Biochemist: The target is bacterial elongation factor G: MLESEADACLLEPVMKVEVVTPESCMGDVMGDLNRRRGVVLGMDDIPSGKVIRAEVPLGEMFGYATDVRSLSQGRASYAMEFEKYAEAPSSVADAIINKEY

The starting minibinder is: SELEQALKWLFAMLKNPENREEFEAIFEQDRLSPSDKAIVYDFIDAVPSGEEPTRAKLREMLRIVRGMLEGTDDETPRAIFRWIIDVLEELLQ

A model of the two together, with the target as the first chain:
């Protein structure tokens, strides 16, 4: 397999995610989003807690409903929708572009 | 094009058994009939093989995913279904 093929740009779907969470759970929620290669774009205060806005690759969002419920003791909610395609990390792109199967 | 990138991404995701399992799991949240489930799994198998789905297969998948979107309350599968619907509709253009 050639390295030039591994360097080919591959785009991955990125989701716009908004999480509403009690302030007490904010740190755990943000940490989880970061582990999912999420980029937190901003936060707002609301009477019931915080609204966290982030961009997260689609491939990292599987199982999120279960995980965010666990992190927030069932008190967080979220919405997400497709936003854009963005360049995937080299290691992810290498595995994806390799068509040896 | 964005469609080409979506298809390349799906190809790569479904080649990896671990990612494939996660992708398959979103279809288990809505109780599909055995025949519809077979259609979904045939589609999931066809993608990593590099075989292009027929238009009939694409229409079958579109019907199934639209039905699942209406029956699913979990936001993550819903968002994924909306994205898949857009991809399938583009393929059928």
């Amino acid at each position: 397999m050639l390295e030039s093929e591994a360097d080919a740009c591959l785009l991955e779907p990125v989701m716009k995610v908004e999480v509403v969470t009690p302030e007490s759970c904010m740190g755990d929620v943000m940490g989880d989003l970061n582990r999912r290669r999420g980029v937190v774009l901003g936060m707002d205060d609301i009477p019931s807690g915080k609204v966290i806005r982030a961009e997260v690759p689609l491939g990292e969002m599987f199982g999120y409903a279960t995980d965010v419920r666990s992190l927030s003791q069932g008190r967080a909610s979220y919405a997400m929708e497709f936003e854009k395609y963005a360049e995937a990390p080299s290691s992810v792109a290498d595995a994806i572009i390799n068509k040896e199967y | 094009s964005e469609l080409e990138q979506a298809l390349k991404w799906l190809f790569a995701m479904l080649k990896n058994p671990e990612n494939r399992e996660e992708f398959e799991a979103i279809f288990e949240q809505d109780r599909l009939s055995p025949s519809d489930k077979a259609i979904v799994y045939d589609f999931i198998d066809a993608v990593p093989s590099g075989e292009e789905p027929t238009r009939a297969k694409l229409r079958e998948m579109l019907r199934i995913v639209r039905g699942m979107l209406e029956g699913t309350d979990d936001e993550t599968p819903r968002a994924i279904f909306r994205w898949i619907i857009d991809v399938l509709e583009e393929l059928l253009q």

Structural biologist: Every structure here is predicted, and every verdict on binding is computed from those models rather than measured.

Biochemist: What do Q5V and P48L do to the binder?

Structural biologist: Gln5, in helix 1, touches target Leu11; Pro48 has no stable partner. The pair is predicted to be beneficial and enters the working design. The binder shifts, Val5 meets target Ala8 and Tyr85, and binder Trp9 hydrogen-bonds to the target's Leu11 backbone. Leu48 stays free, so valine's nonpolar fit is the likelier cause.

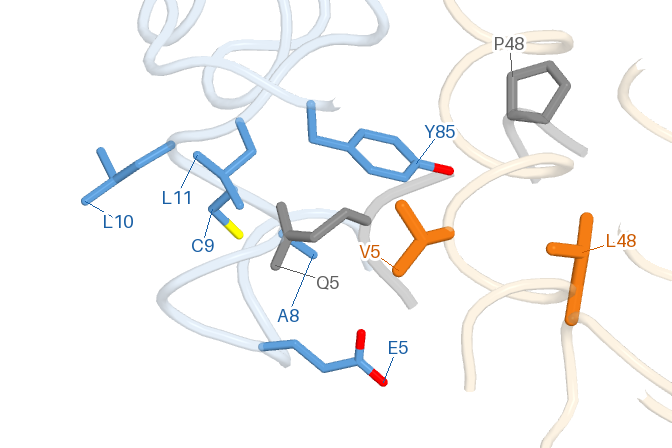
Q5V and P48L, with target Ala8, Leu11 and Tyr85; old side chains are gray, new ones orange and target residues blue. In every panel, a dashed line is a polar contact in that particular model; the text follows the consensus of the predictions, so the two can differ.

Biochemist: Next, K15Q with T76I?

Structural biologist: Lys15 touches target Tyr101. Thr76, in helix 5, meets target Met80 and hydrogen-bonds to Tyr78 and the Met61 backbone. This step is predicted to be strongly deleterious. Gln15 disengages, while Ile76 contacts target Met61, Phe62 and Met80, probably a poor trade for threonine's hydroxyl.

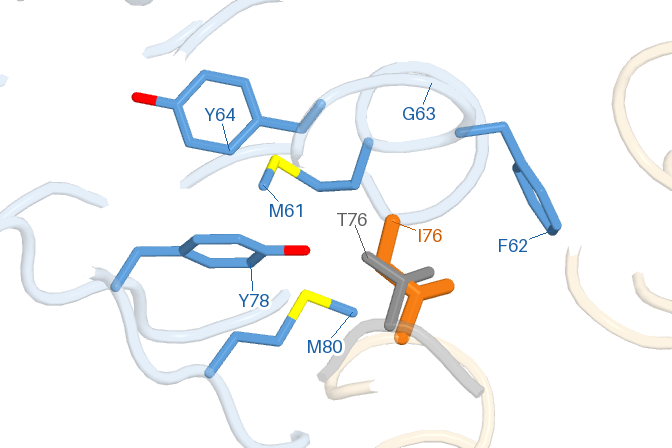
T76I with target Met61, Phe62, Tyr78 and Met80.

Biochemist: And E4R with L10M?

Structural biologist: Loop residue Glu4 grazes target Glu5; binder Leu10 has no lasting contact. The predicted effect is deleterious. Neither replacement engages the target, so the cause is unclear, though binder Trp9 loses its hydrogen bond.

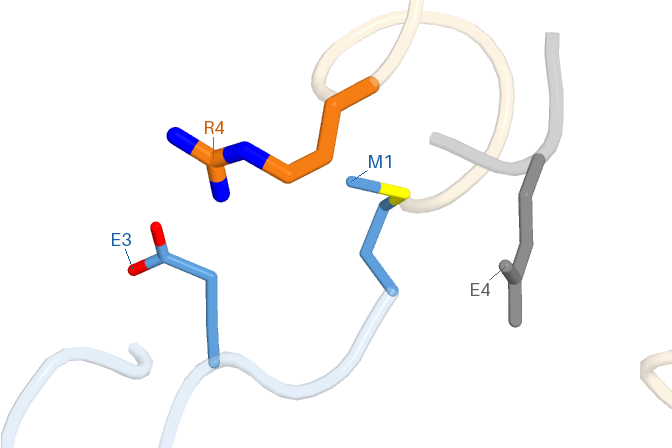
E4R with target Met1 and Glu3, the old binder overlaid on the new pose.

Biochemist: What about K8R and N19L?

Structural biologist: Lys8 rests against target Met1, and Asn19 against target Phe62. These mutations are predicted to be deleterious. Leu19 keeps its partner, but Arg8 only brushes target Glu3 and Cys9, perhaps seating helix 1 less well.

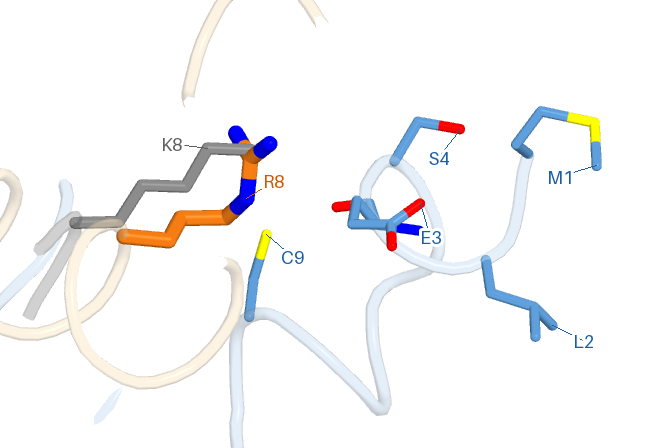
K8R with target Met1, Glu3 and Cys9.

Biochemist: A6S with W9Y?

Structural biologist: Ala6 skims target Tyr85; Trp9 spans target Leu11, Glu12, Pro13, Val92 and Ile96. A strongly deleterious effect is predicted. Ser6 meets Tyr85, and Tyr9 hydrogen-bonds to Glu12 but loses Leu11 and Val92. The smaller ring may cover this largely nonpolar patch poorly.

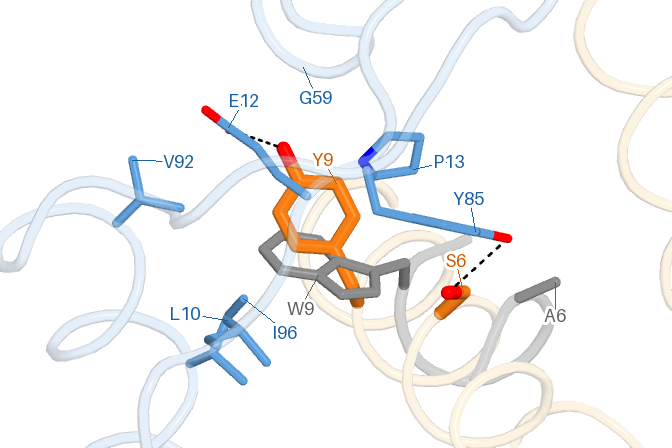
W9Y and A6S with target Glu12, Pro13, Tyr85 and Ile96.

Biochemist: How do E4Q and E75S fare?

Structural biologist: Glu4 grazes target Glu5; Glu75 lies against target Tyr78 and Ala79 and hydrogen-bonds to the Met80 backbone. The pair is predicted to be sharply deleterious. Gln4 is unengaged, and Ser75 bonds to the Tyr78 backbone instead. Serine keeps both neighbors but probably buries less surface.

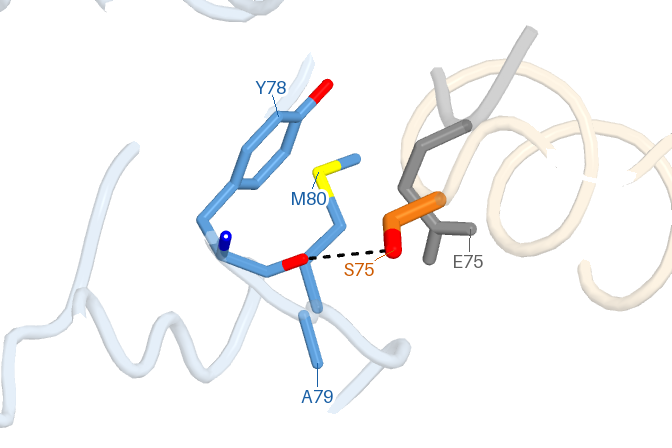
E75S with target Tyr78, Ala79 and Met80.

Biochemist: What happens with V5Q and W83F?

Structural biologist: Val5 touches target Ala8 and Tyr85; Trp83, in helix 5, sits among target Pro13, Leu58, Phe82 and Tyr85. The step is predicted to be highly deleterious. Gln5 finds no lasting partner and Phe83 no longer reaches Leu58, so both mutations may erode nonpolar packing.

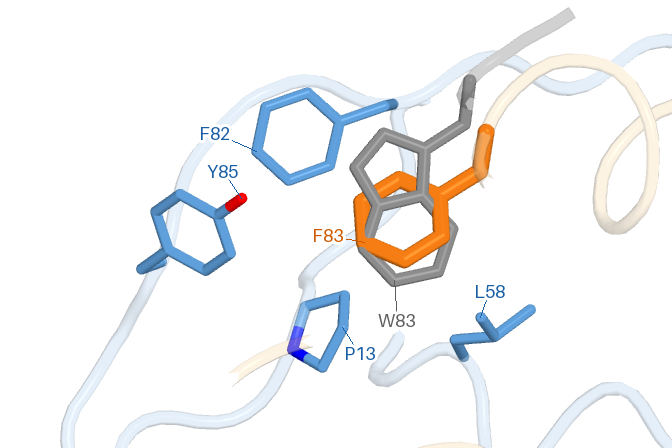
W83F with target Pro13, Leu58, Phe82 and Tyr85.

Biochemist: Then T76S with R82T?

Structural biologist: Thr76 hydrogen-bonds to target Met61 and Tyr78, and Arg82 to the target's Met80 backbone. Together the mutations are predicted to be severely deleterious. Ser76 merely touches Tyr78, Thr82 disengages, and binder Glu75 also loses its Met80 bond. Threonine's methyl may help position the hydroxyl, though losing arginine could matter as much.

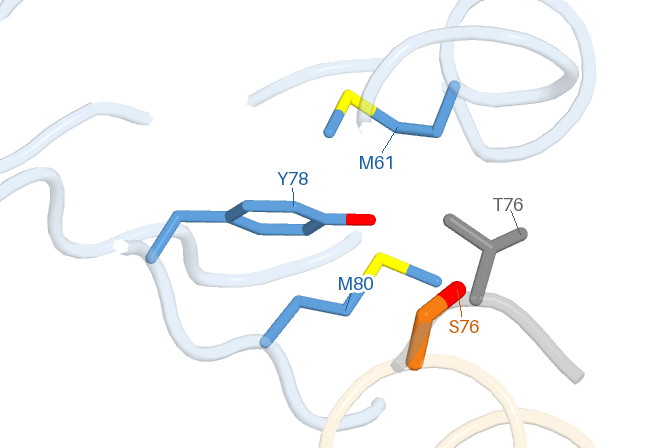
T76S with target Met61, Tyr78 and Met80.

Biochemist: And E22N with E75A?

Structural biologist: Glu22, in helix 2, hydrogen-bonds to the target backbone at Gly63, as Glu75 does at Met80. The models call this step strongly deleterious. Both bonds vanish: Asn22 only brushes target Phe62 and Gly63, and Ala75 retains just target Tyr78. Either loss could matter.

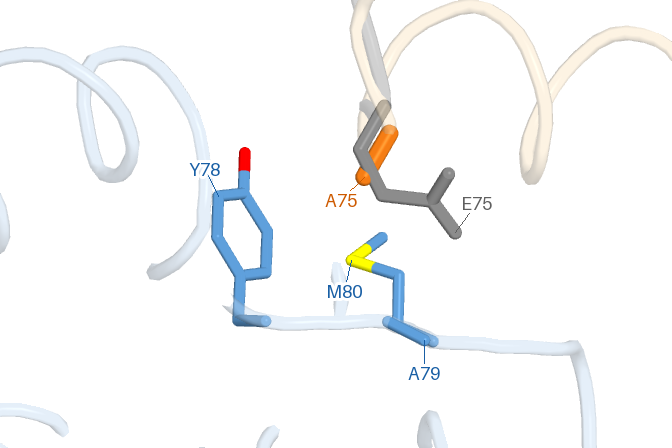
E75A with target Tyr78, Ala79 and Met80.

Biochemist: What of E4K and E22D?

Structural biologist: Glu4 skims target Glu5, and Glu22 has that bond to Gly63. This step is predicted to be neutral, leaving the working design unchanged. Lys4 is free, and Asp22 lies against target Phe62 as the binder shifts. The Gly63 bond seems replaceable, perhaps offset by new packing.

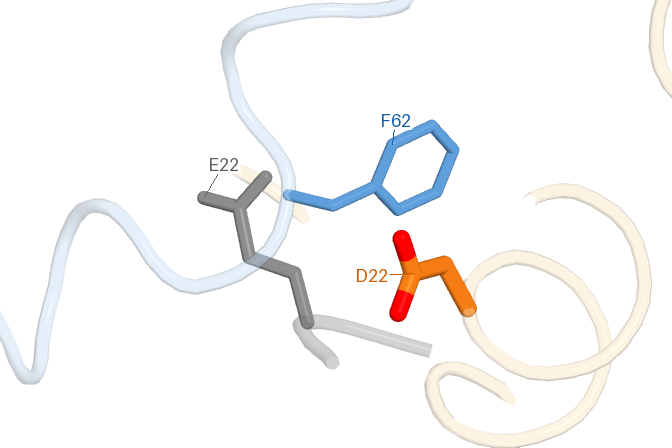
E22D with target Phe62, the old binder overlaid on the new pose.

Biochemist: How about A6G with E75I?

Structural biologist: Ala6 grazes target Tyr85; Glu75 meets target Tyr78 and Ala79 and bonds to Met80. The pair is predicted to be beneficial and joins the working design. Gly6 still grazes Tyr85, while Ile75 keeps Tyr78 and Ala79 without the hydrogen bond. Binder Trp9 shifts onto target Leu58 and Gly59. Given serine and alanine, bulk at position 75 may count more than that bond, although glycine could contribute.

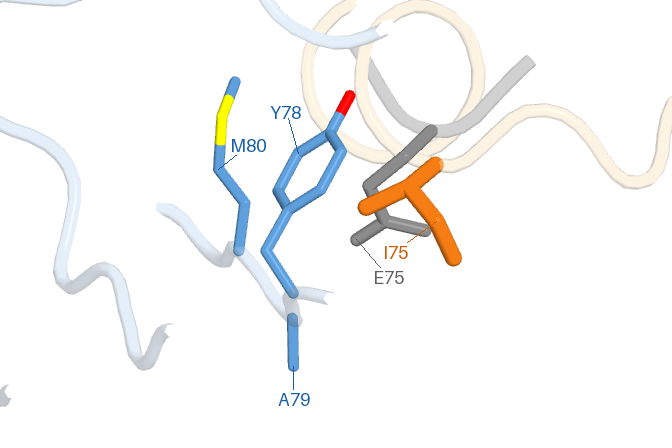
E75I with target Tyr78, Ala79 and Met80.

Biochemist: Next, V5Q and T76L?

Structural biologist: Val5 now touches target Leu11 and Tyr85; Thr76 bonds to target Tyr78 and meets Met80. The predicted effect is strongly deleterious. Gln5 only skims target Ala8 and Leu11. Leu76 contacts target Met61, Phe62 and Met80 but cannot supply the Tyr78 bond, a likely cost.

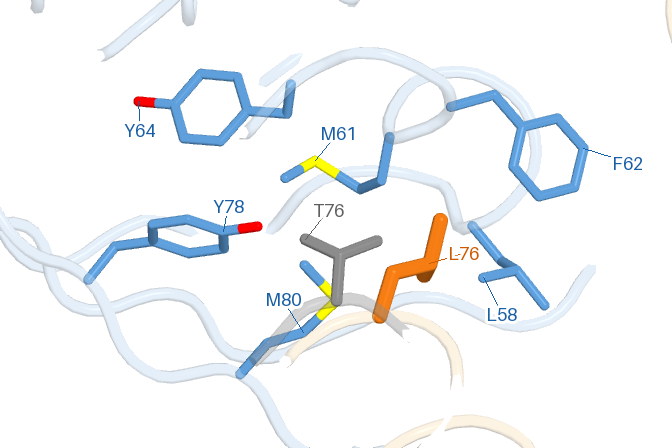
T76L with target Met61, Phe62, Tyr78 and Met80.

Biochemist: And V5Q with S49R?

Structural biologist: Val5 has those same partners; Ser49, in helix 3, has no stable one. This is predicted to be highly deleterious. Gln5 keeps target Leu11 but loses Tyr85. Arg49 stays unengaged, which suggests that valine's packing is what is missed.

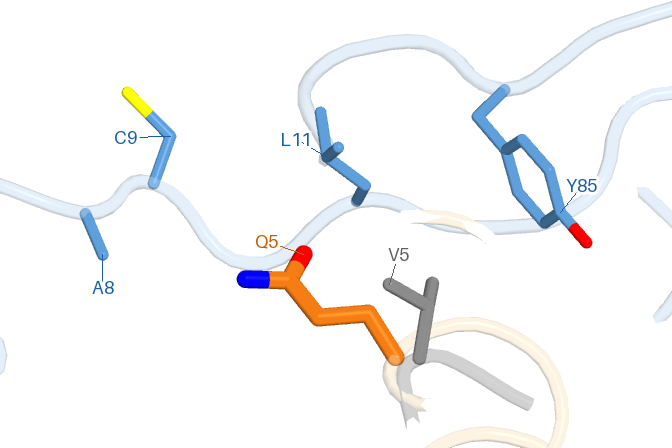
V5Q with target Leu11 and Tyr85.

Biochemist: S49R with W83Y?

Structural biologist: Ser49 is free, while Trp83 contacts target Pro13, Leu58 and Phe82 and hydrogen-bonds to Tyr85. A sharply deleterious outcome is predicted. Arg49 adds no lasting contact. Tyr83 preserves the bond but loses Leu58, as phenylalanine does, so tryptophan's reach probably matters.

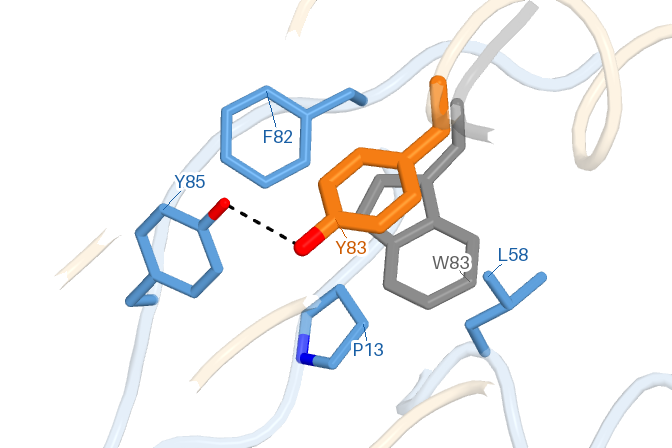
W83Y with target Pro13, Leu58, Phe82 and Tyr85.

Biochemist: What do M13A and T76L do?

Structural biologist: Met13, in helix 1, has no persistent partner; Thr76 engages target Tyr78 and Met80. The mutations are predicted to be severely deleterious. Ala13 is also free, and Leu76 again exchanges the Tyr78 bond for target Met61 and Phe62. The extra packing apparently fails to compensate.

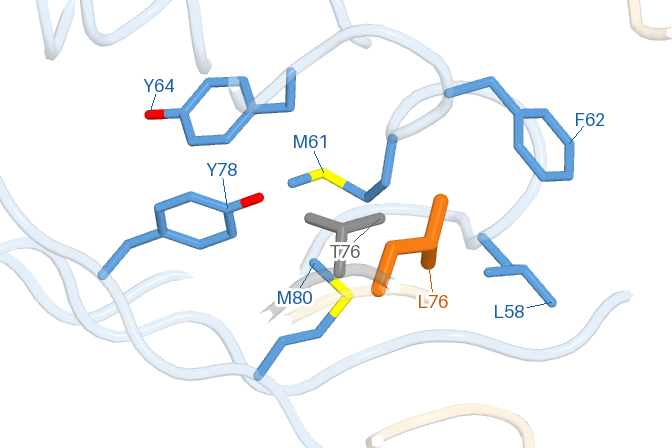
T76L with target Met61, Phe62, Tyr78 and Met80.

Biochemist: And E22D with W83Y?

Structural biologist: Glu22 now rests on target Phe62, and Trp83 among target Pro13, Leu58, Phe82 and Tyr85. The step is predicted to be strongly deleterious. Asp22 keeps Phe62, whereas Tyr83 again misses Leu58. Since E22D also appears in a neutral pair, tyrosine is the likelier cause.

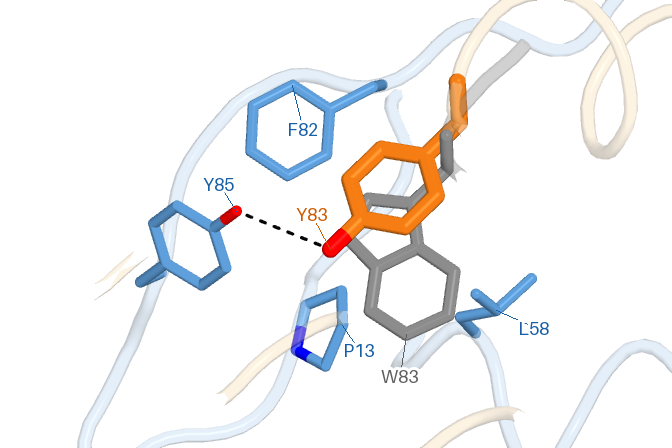
W83Y with target Pro13, Leu58, Phe82 and Tyr85.

Biochemist: Which design comes out best?

Structural biologist: The predictions favor the working design carrying Q5V, A6G, P48L and E75I: SELEVGLKWLFAMLKNPENREEFEAIFEQDRLSPSDKAIVYDFIDAVLSGEEPTRAKLREMLRIVRGMLEGTDDITPRAIFRWIIDVLEELLQ

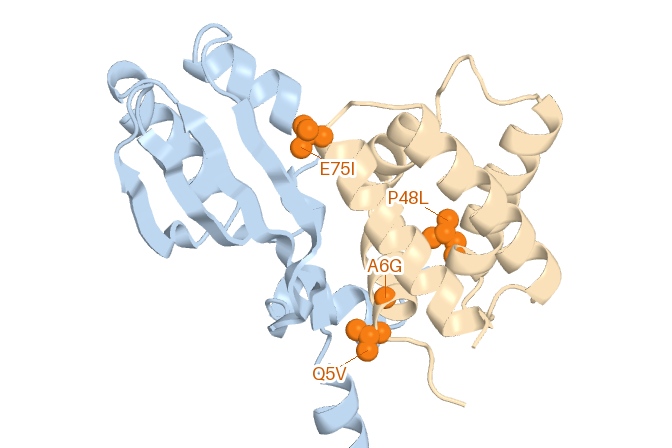
The final complex, target pale blue and binder pale orange, with side chains that differ from the start as orange spheres.

Biochemist: So what does this target want from a binder?

Structural biologist: The predictions favor a largely nonpolar face on helices 1 and 5, although paired mutations make each position's role an inference. Helix 1 offers compact Val5 to target Leu11 and Tyr85, and the broad Trp9 ring to target Glu12, Pro13, Leu58 and Gly59. Helix 5 supplies bulky Ile75 against target Tyr78 and Ala79, Thr76 to hydrogen-bond with Tyr78, and Trp83 to reach target Leu58 while bonding to Tyr85. The models disfavor designs with smaller rings at 9 or 83, glutamine at 5, serine or alanine at 75, or isoleucine, leucine or serine at 76.